The target is mouse cystatin-F: ARPPDFCSKDLISSVKPGFPKTIETNNPGVLKAARHSVEKFNNCTNDIFLFKESHVSKALVQVVKGLKYMLEVKIGRTTCRKTMHHQLDNCDFQTNPALKRTLYCYSEVWVIPWLHSFEVPVLLCQ

The starting design is a 90-residue minibinder: HLSPEEAERRRTEGEIQLALEKLTPAMERVLERVASGELALDEDVREWMEQLLNAGRELLEIAKGYENIDPEQIERLKEVMRRMEAVLAQ

Computed backbone of the complex, before any changes:
């Protein structure tokens, strides 16, 4: 079965202008971009529970009118219901096998720190 | 005419210069607004300042790979970053 990917359409590969560089997956900007990615996933899907980022396995960055991060990120279903006001930091991952779900995602996150803004133009989860 | 690789390097240098021209003044404005009391140094503002610092660190690291970057802009960014780090350390 195809993984949920309701907000991304046919973005299997993208043109990579400039020279993206590998960066450390524990970099604070990478971790924030991973959070942006899963927030987009939650906003674009109809699961009862919120998902949360669990692991970033690869990260690239390039300068293109801001910073563009390209991530391989694993996300998992949490115990927090989507209909409530939860901070994801306080959400624990599901441990019940009937509810546990893990997805492997590729995302592109464009961050413009001087405008305090971001966008997630690409999110593909399997 | 430039080779495709050289053209891409020049384009990237332009992007780096643009980012420097935007980032330093934005950091200065945040510092001024915090110092004046216009912005309370709460959790959201601290997070924004950390994102600005991270962007500065990444930009400086990327810039090391390029020769056509204005060194005065590099030094101005480093200076404002030191000031912002000092505020966050309090």
């Amino acid at each position: 079965a195809r993984p949920p990917d309701f907000c991304s359409k046919d973005l299997i590969s993208s043109v990579k202008p400039g020279f993206p560089k590998t960066i450390e997956t524990n970099n604070p900007g990478v971790l924030k971009a991973a959070r942006h990615s899963v927030e987009k996933f939650n906003n674009c899907t109809n699961d009862i529970f919120l998902f949360k980022e669990s692991h970033v396995s690869k990260a690239l960055v390039q300068v293109v009118k801001g910073l563009k991060y390209m991530l391989e990120v694993k996300i998992g279903r949490t115990t927090c219901r989507k209909t409530m006001h939860h901070q994801l930091d306080n959400c624990d991952f599901q441990t019940n096998p009937a509810l546990k779900r893990t997805l492997y995602c590729y995302s592109e996150v464009w961050v413009i720190p001087w405008l305090h803004s971001f966008e997630v133009p690409v999110l593909l989860c399997q | 005419h430039l080779s495709p690789e050289e053209a891409e390097r020049r384009r990237t240098e332009g992007e780096i210069q643009l980012a420097l021209e935007k980032l330093t003044p934005a950091m200065e404005r945040v510092l001024e607004r915090v110092a004046s009391g216009e912005l309370a140094l709460d959790e959201d503002v601290r997070e924004w300042m950390e994102q600005l610092l991270n962007a500065g660190r990444e930009l400086l690291e990327i810039a090391k790979g390029y020769e056509n970057i204005d060194p005065e802009q590099i030094e101005r960014l480093k200076e404002v970053m030191r000031r912002m780090e000092a505020v966050l350390a309090q």

The site on the target includes a hydrophobic strand surface (Val61, Val63, Leu67, Tyr69), a patch formed by Pro113, Trp114 and His116, and the loop and helix between Lys16 and Lys32. The binder meets it with helices 1 and 2. All structures and outcomes here are computed rather than measured, so real binding may differ. Each variant makes one swap in the incumbent, the best design so far.

## Variant 1: N54D

Binder Asn54, on helix 2, only grazes target Asn27, Pro28, Gly29 and Tyr69. Is the N54D variant expected to bind the target worse?

Result: No, about equally, and the starting design stays. Asp54 forms a salt bridge with target Lys32, which may only repay the cost of drawing both charges away from water.

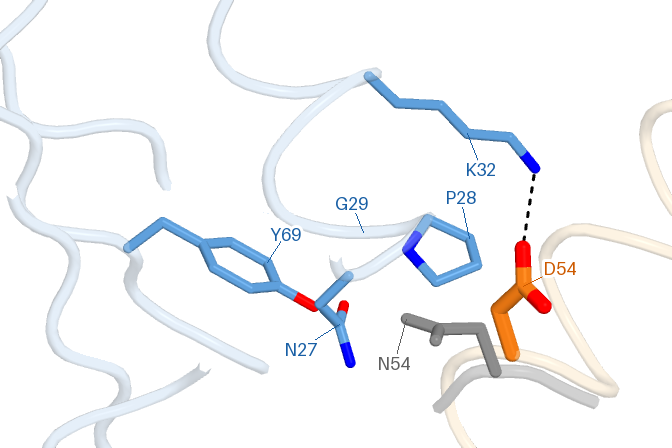
N54D, with the old side chain gray, the new one orange, and target Asn27, Pro28, Gly29, Lys32 and Tyr69 blue. Throughout, dashed lines are the polar contacts of just the one model drawn; a bond that most other predictions lack is treated as absent in the text.

## Variant 2: E15D

On helix 1, binder Glu15 lies against target Val63 and Val64 and hydrogen-bonds to the Lys65 backbone. Does E15D show enhanced predicted affinity over the incumbent?

Result: No, diminished. Of those contacts, Asp15 keeps only Val63. The charge is unchanged, so the likely problem is the shorter reach.

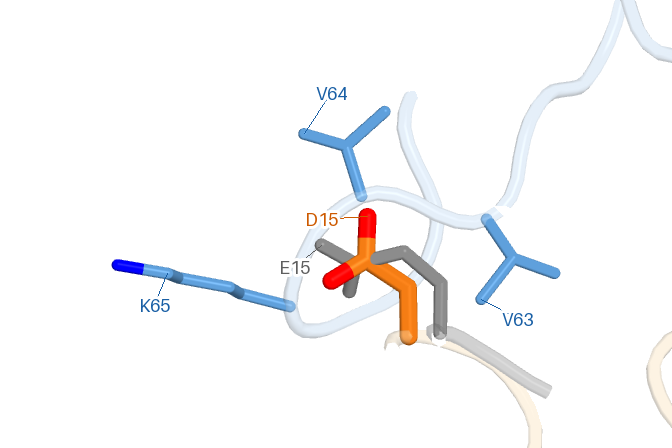
E15D beside target Val63, Val64 and Lys65.

## Variant 3: E8Y

Binder Glu8, on helix 1, rests on target loop residues Gly18 and Phe19. Is E8Y predicted to strengthen or weaken binding?

Result: Predicted to weaken it. Tyr8 still touches both residues and adds hydrogen bonds to their backbones, so the contacts do not explain the loss.

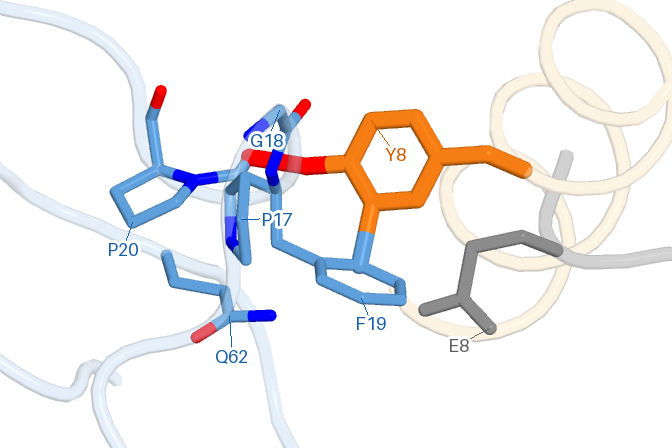
E8Y with target Pro17, Gly18, Phe19, Pro20 and Gln62.

## Variant 4: W48R

Binder Trp48, on helix 2, hydrogen-bonds to the backbone of target Pro113 and leans on His116. Is W48R expected to bind worse?

Result: Yes, far worse. The binder can no longer be placed reliably on the target. A long, positively charged side chain may be unwelcome here.

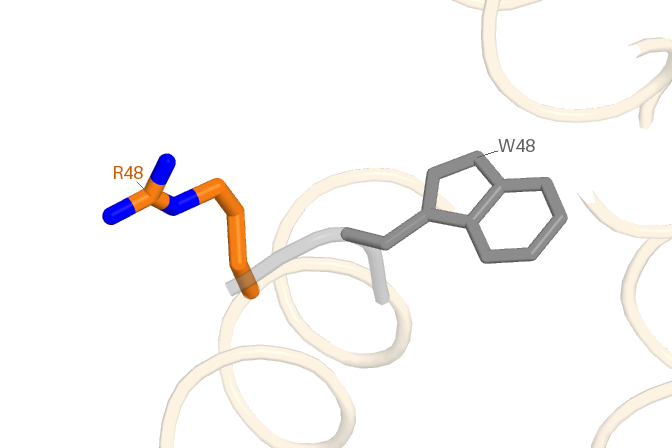
W48R, with the old binder laid onto the new pose and no target residue near enough to draw.

## Variant 5: I62E

Binder Ile62, on helix 2, touches target Val63. Does I62E show enhanced computed affinity?

Result: No, greatly diminished, and no dependable binding arrangement emerges. Glutamate probably fails because it brings a charge to a nonpolar spot with nothing to compensate for lost water.

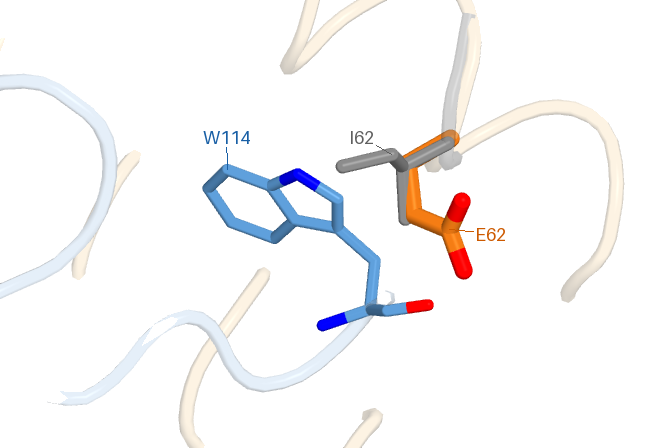
I62E and target Trp114, with the old binder superimposed on the new pose.

## Variant 6: R9Y

Binder Arg9, on helix 1, has no consistent partner on the target. Is R9Y predicted to strengthen or weaken binding?

Result: Predicted to strengthen it, and this variant becomes the incumbent. Tyr9 settles against target Pro17, while binder Glu15 gains packing with target Lys65. Aromatic rings pair well with proline, but removing arginine's charge could also account for the gain.

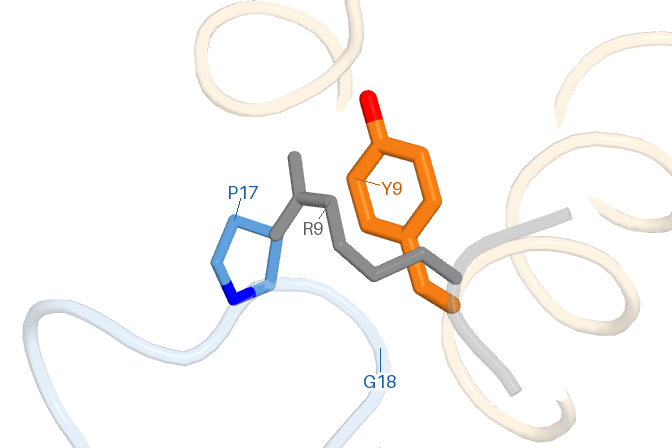
R9Y near target Pro17 and Gly18, with the old binder superimposed on the new pose.

## Variant 7: E58I

Binder Glu58, on helix 2, touches target Ile23 and Leu67 and hydrogen-bonds to Asn27. Is E58I expected to bind worse?

Result: No, better, and the swap is carried forward. Ile58 nestles among target Ile23, Val61, Leu67 and Tyr69, while binder Asn54 takes over the hydrogen bond to target Asn27. This largely hydrophobic cluster probably suits a nonpolar side chain better than a carboxylate.

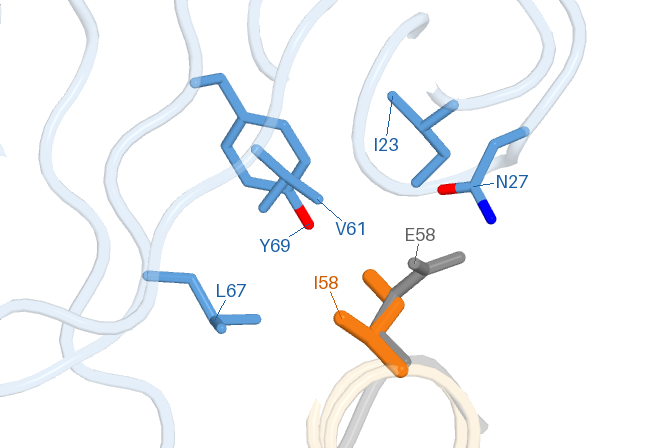
E58I among target Ile23, Asn27, Val61, Leu67 and Tyr69.

## Variant 8: L52W

Binder Leu52, on helix 2, sits against target Pro113. Does L52W show enhanced predicted affinity over the incumbent?

Result: No, diminished. Trp52 keeps the contact and hydrogen-bonds to that proline's backbone, but the binder shifts. Its Leu23 and Ala55 part from target Trp114 and Pro113, respectively, and its Glu61 loses a salt bridge to target Lys21. The bulky ring seems to gain one bond at the expense of the wider fit.

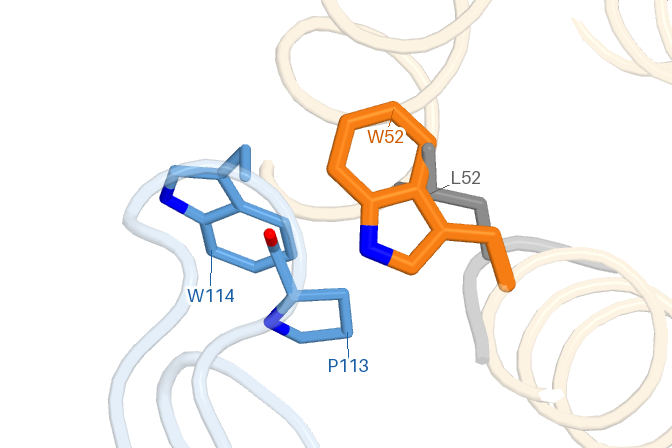
L52W beside target Pro113 and Trp114.

## Variant 9: E15Q

Binder Glu15 now touches target Val63, Val64 and Lys65, still bonding to the Lys65 backbone. Is E15Q predicted to strengthen or weaken binding?

Result: Neither; predicted binding stays about the same, and Glu15 remains. Glutamine preserves all these contacts. Together with E15D, this suggests that length matters more than charge here.

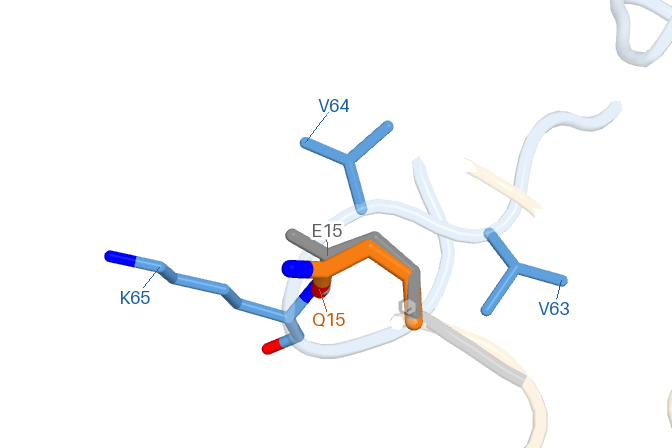
E15Q beside target Val63, Val64 and Lys65.

## Variant 10: W48D

Binder Trp48 still bridges the target's Pro113 backbone and His116. Is W48D expected to bind worse?

Result: No, slightly better, enough to become the incumbent. Asp48 trades the old contacts for a hydrogen bond to target His116. Binder Gln51 gains one to the backbone of target Pro28, though binder Leu23 leaves target Trp114. The large ring appears dispensable, so arginine's failure more likely reflects its own charge or shape.

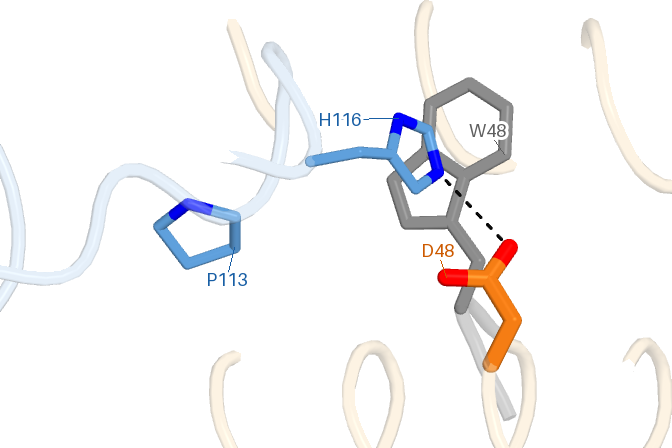
W48D with target Pro113 and His116.

## Variant 11: A19M

Binder Ala19, on helix 1, touches target Trp114. Does A19M show enhanced modelled affinity?

Result: No, comparable, so alanine stays. Met19 additionally reaches target Val63, Gly66 and Leu67, but binder Ile16 loses its hold on target Val63. The larger side chain may mostly redistribute the packing.

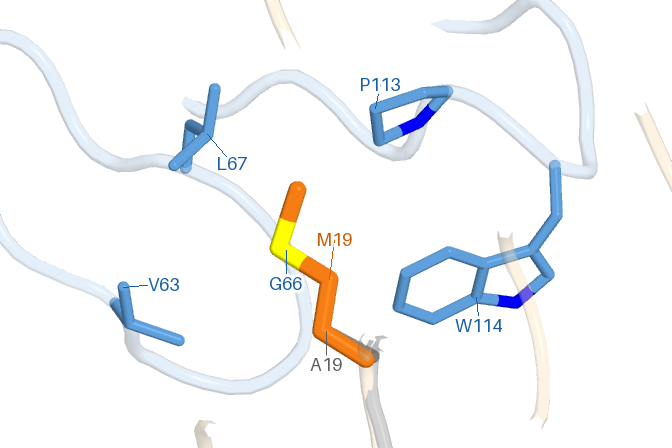
A19M among target Val63, Gly66, Leu67, Pro113 and Trp114.

## Variant 12: I58M

Binder Ile58 is surrounded by target Ile23, Val61, Leu67 and Tyr69. Is I58M predicted to strengthen or weaken binding?

Result: Predicted to weaken it. Met58 touches the same residues, but binder Gln51 and Asn54 lose their hydrogen bonds to the target. Compact, branched isoleucine may seat the helix better than flexible methionine.

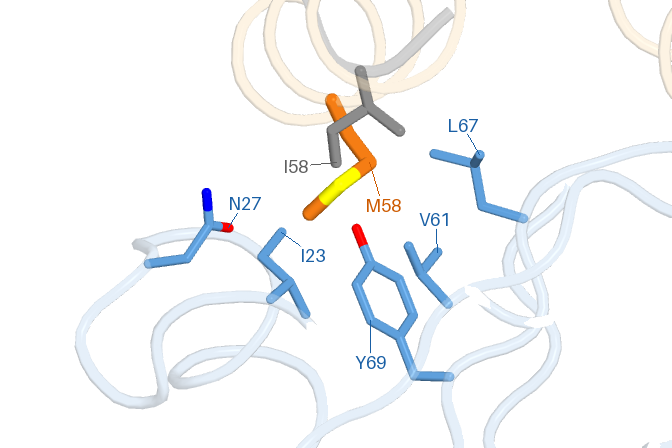
I58M among target Ile23, Asn27, Val61, Leu67 and Tyr69.

## Variant 13: Q51E

Binder Gln51, on helix 2, hydrogen-bonds to the backbone of target Pro28 and lies along Lys32. Is Q51E expected to bind worse?

Result: No, about equally, and the incumbent stands. Glu51 gives up the backbone bond for a salt bridge with target Lys32, apparently an even exchange.

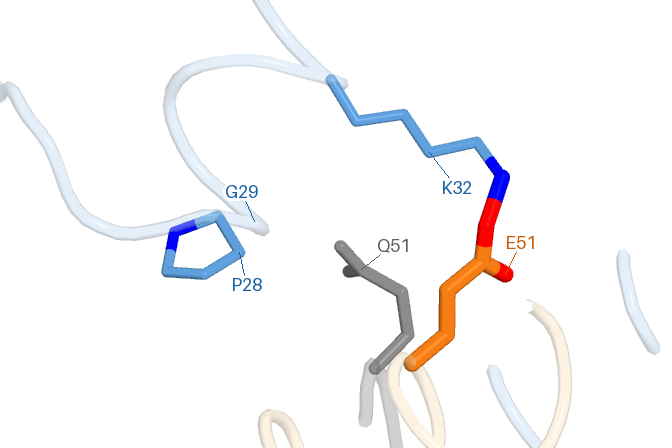
Q51E near target Pro28, Gly29 and Lys32.

## Variant 14: Q51V

Valine now replaces binder Gln51, the partner of target Pro28 and Lys32. Does Q51V show enhanced predicted affinity?

Result: No, comparable, and the swap is not kept. Val51 retains only the contact with target Lys32. The binder shifts, and its His1 and Ser3 meet target Pro4 and Asp5, which makes valine's local effect hard to judge.

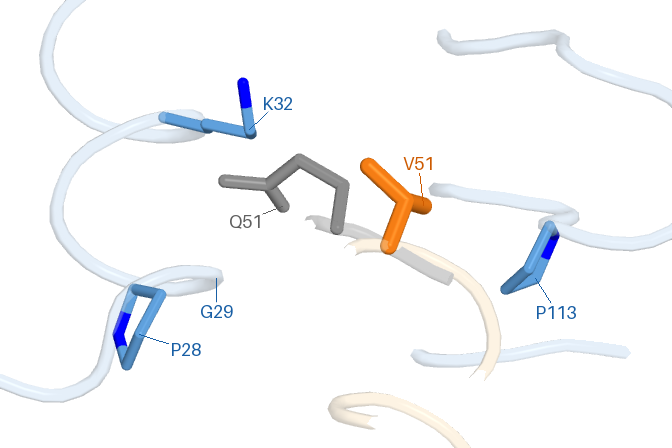
Q51V with target Pro28, Gly29, Lys32 and Pro113.

## Variant 15: Y9D

In the current incumbent, binder Tyr9 merely brushes target Lys16. Is Y9D predicted to strengthen or weaken binding?

Result: Neither; predicted binding is about the same, and tyrosine stays. Asp9 makes only glancing contact with target Pro17. Since such different residues serve equally, the earlier gain may owe more to removing a positive charge near target Lys16 than to adding a ring.

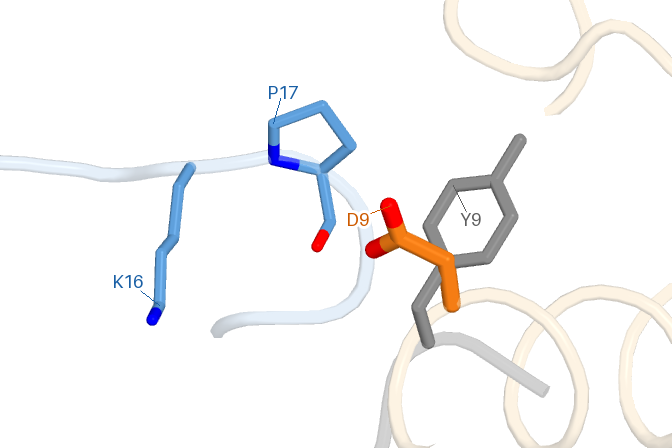
Y9D near target Lys16 and Pro17.

## Variant 16: Q51M

Binder Gln51 still holds the target's Pro28 backbone and touches Lys32. Is Q51M expected to bind worse?

Result: No, about equally, so glutamine stays. Met51 rests against both target residues without the hydrogen bond, again suggesting a tolerant position.

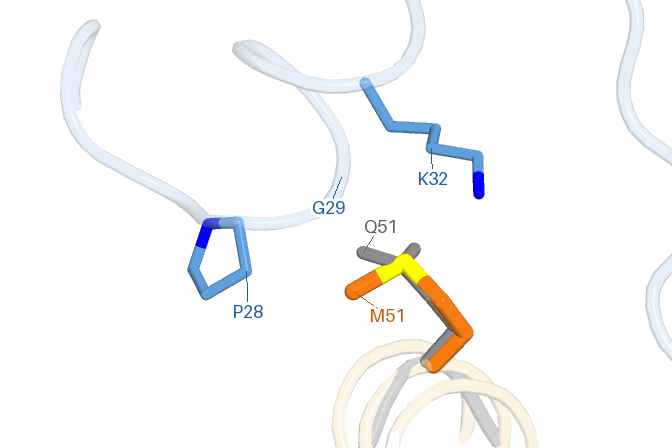
Q51M near target Pro28, Gly29 and Lys32.

## What the target wants

The best design overall carries R9Y, E58I and W48D, and its predicted binding is far better than the starting design's: HLSPEEAEYRRTEGEIQLALEKLTPAMERVLERVASGELALDEDVREDMEQLLNAGRILLEIAKGYENIDPEQIERLKEVMRRMEAVLAQ

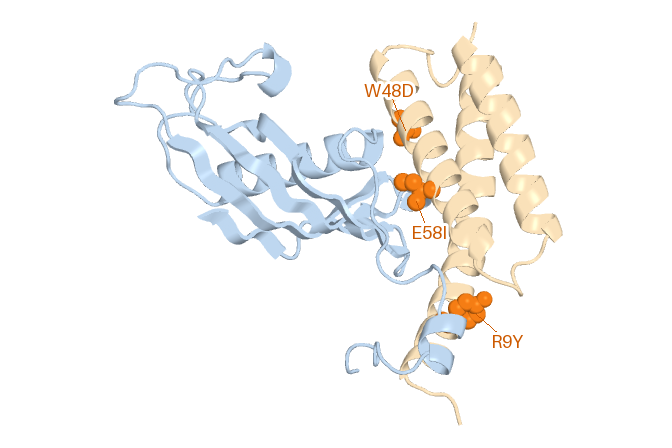
The final complex, with the target pale blue, the binder pale orange and the swapped side chains as orange spheres.

The predictions favor a hydrophobic center. Binder position 58 does best with branched, nonpolar isoleucine against target Ile23, Val61, Leu67 and Tyr69, while binder Ile16, Leu59 and Ile62 cover target Val63. Alongside, binder Leu52 and Ala55 meet target Pro113, and binder Ala19, Lys22 and Ala26 meet target Trp114. Several of these positions are never varied, so their roles rest on modelled contacts alone.

Around that center, the predictions favor polar groups with suitable reach: glutamate or glutamine at binder position 15 for the target's Lys65 backbone and, by a slight margin, aspartate at 48 for target His116. Binder positions 19, 51 and 54 tolerate the swaps tried, and salt bridges to target Lys32 bring no clear advantage.

On the binder, the predictions argue most strongly against glutamate at 62 and arginine at 48. They also disfavor arginine at 9, tyrosine at 8, a shortened side chain at 15, tryptophan at 52, and glutamate or methionine at 58.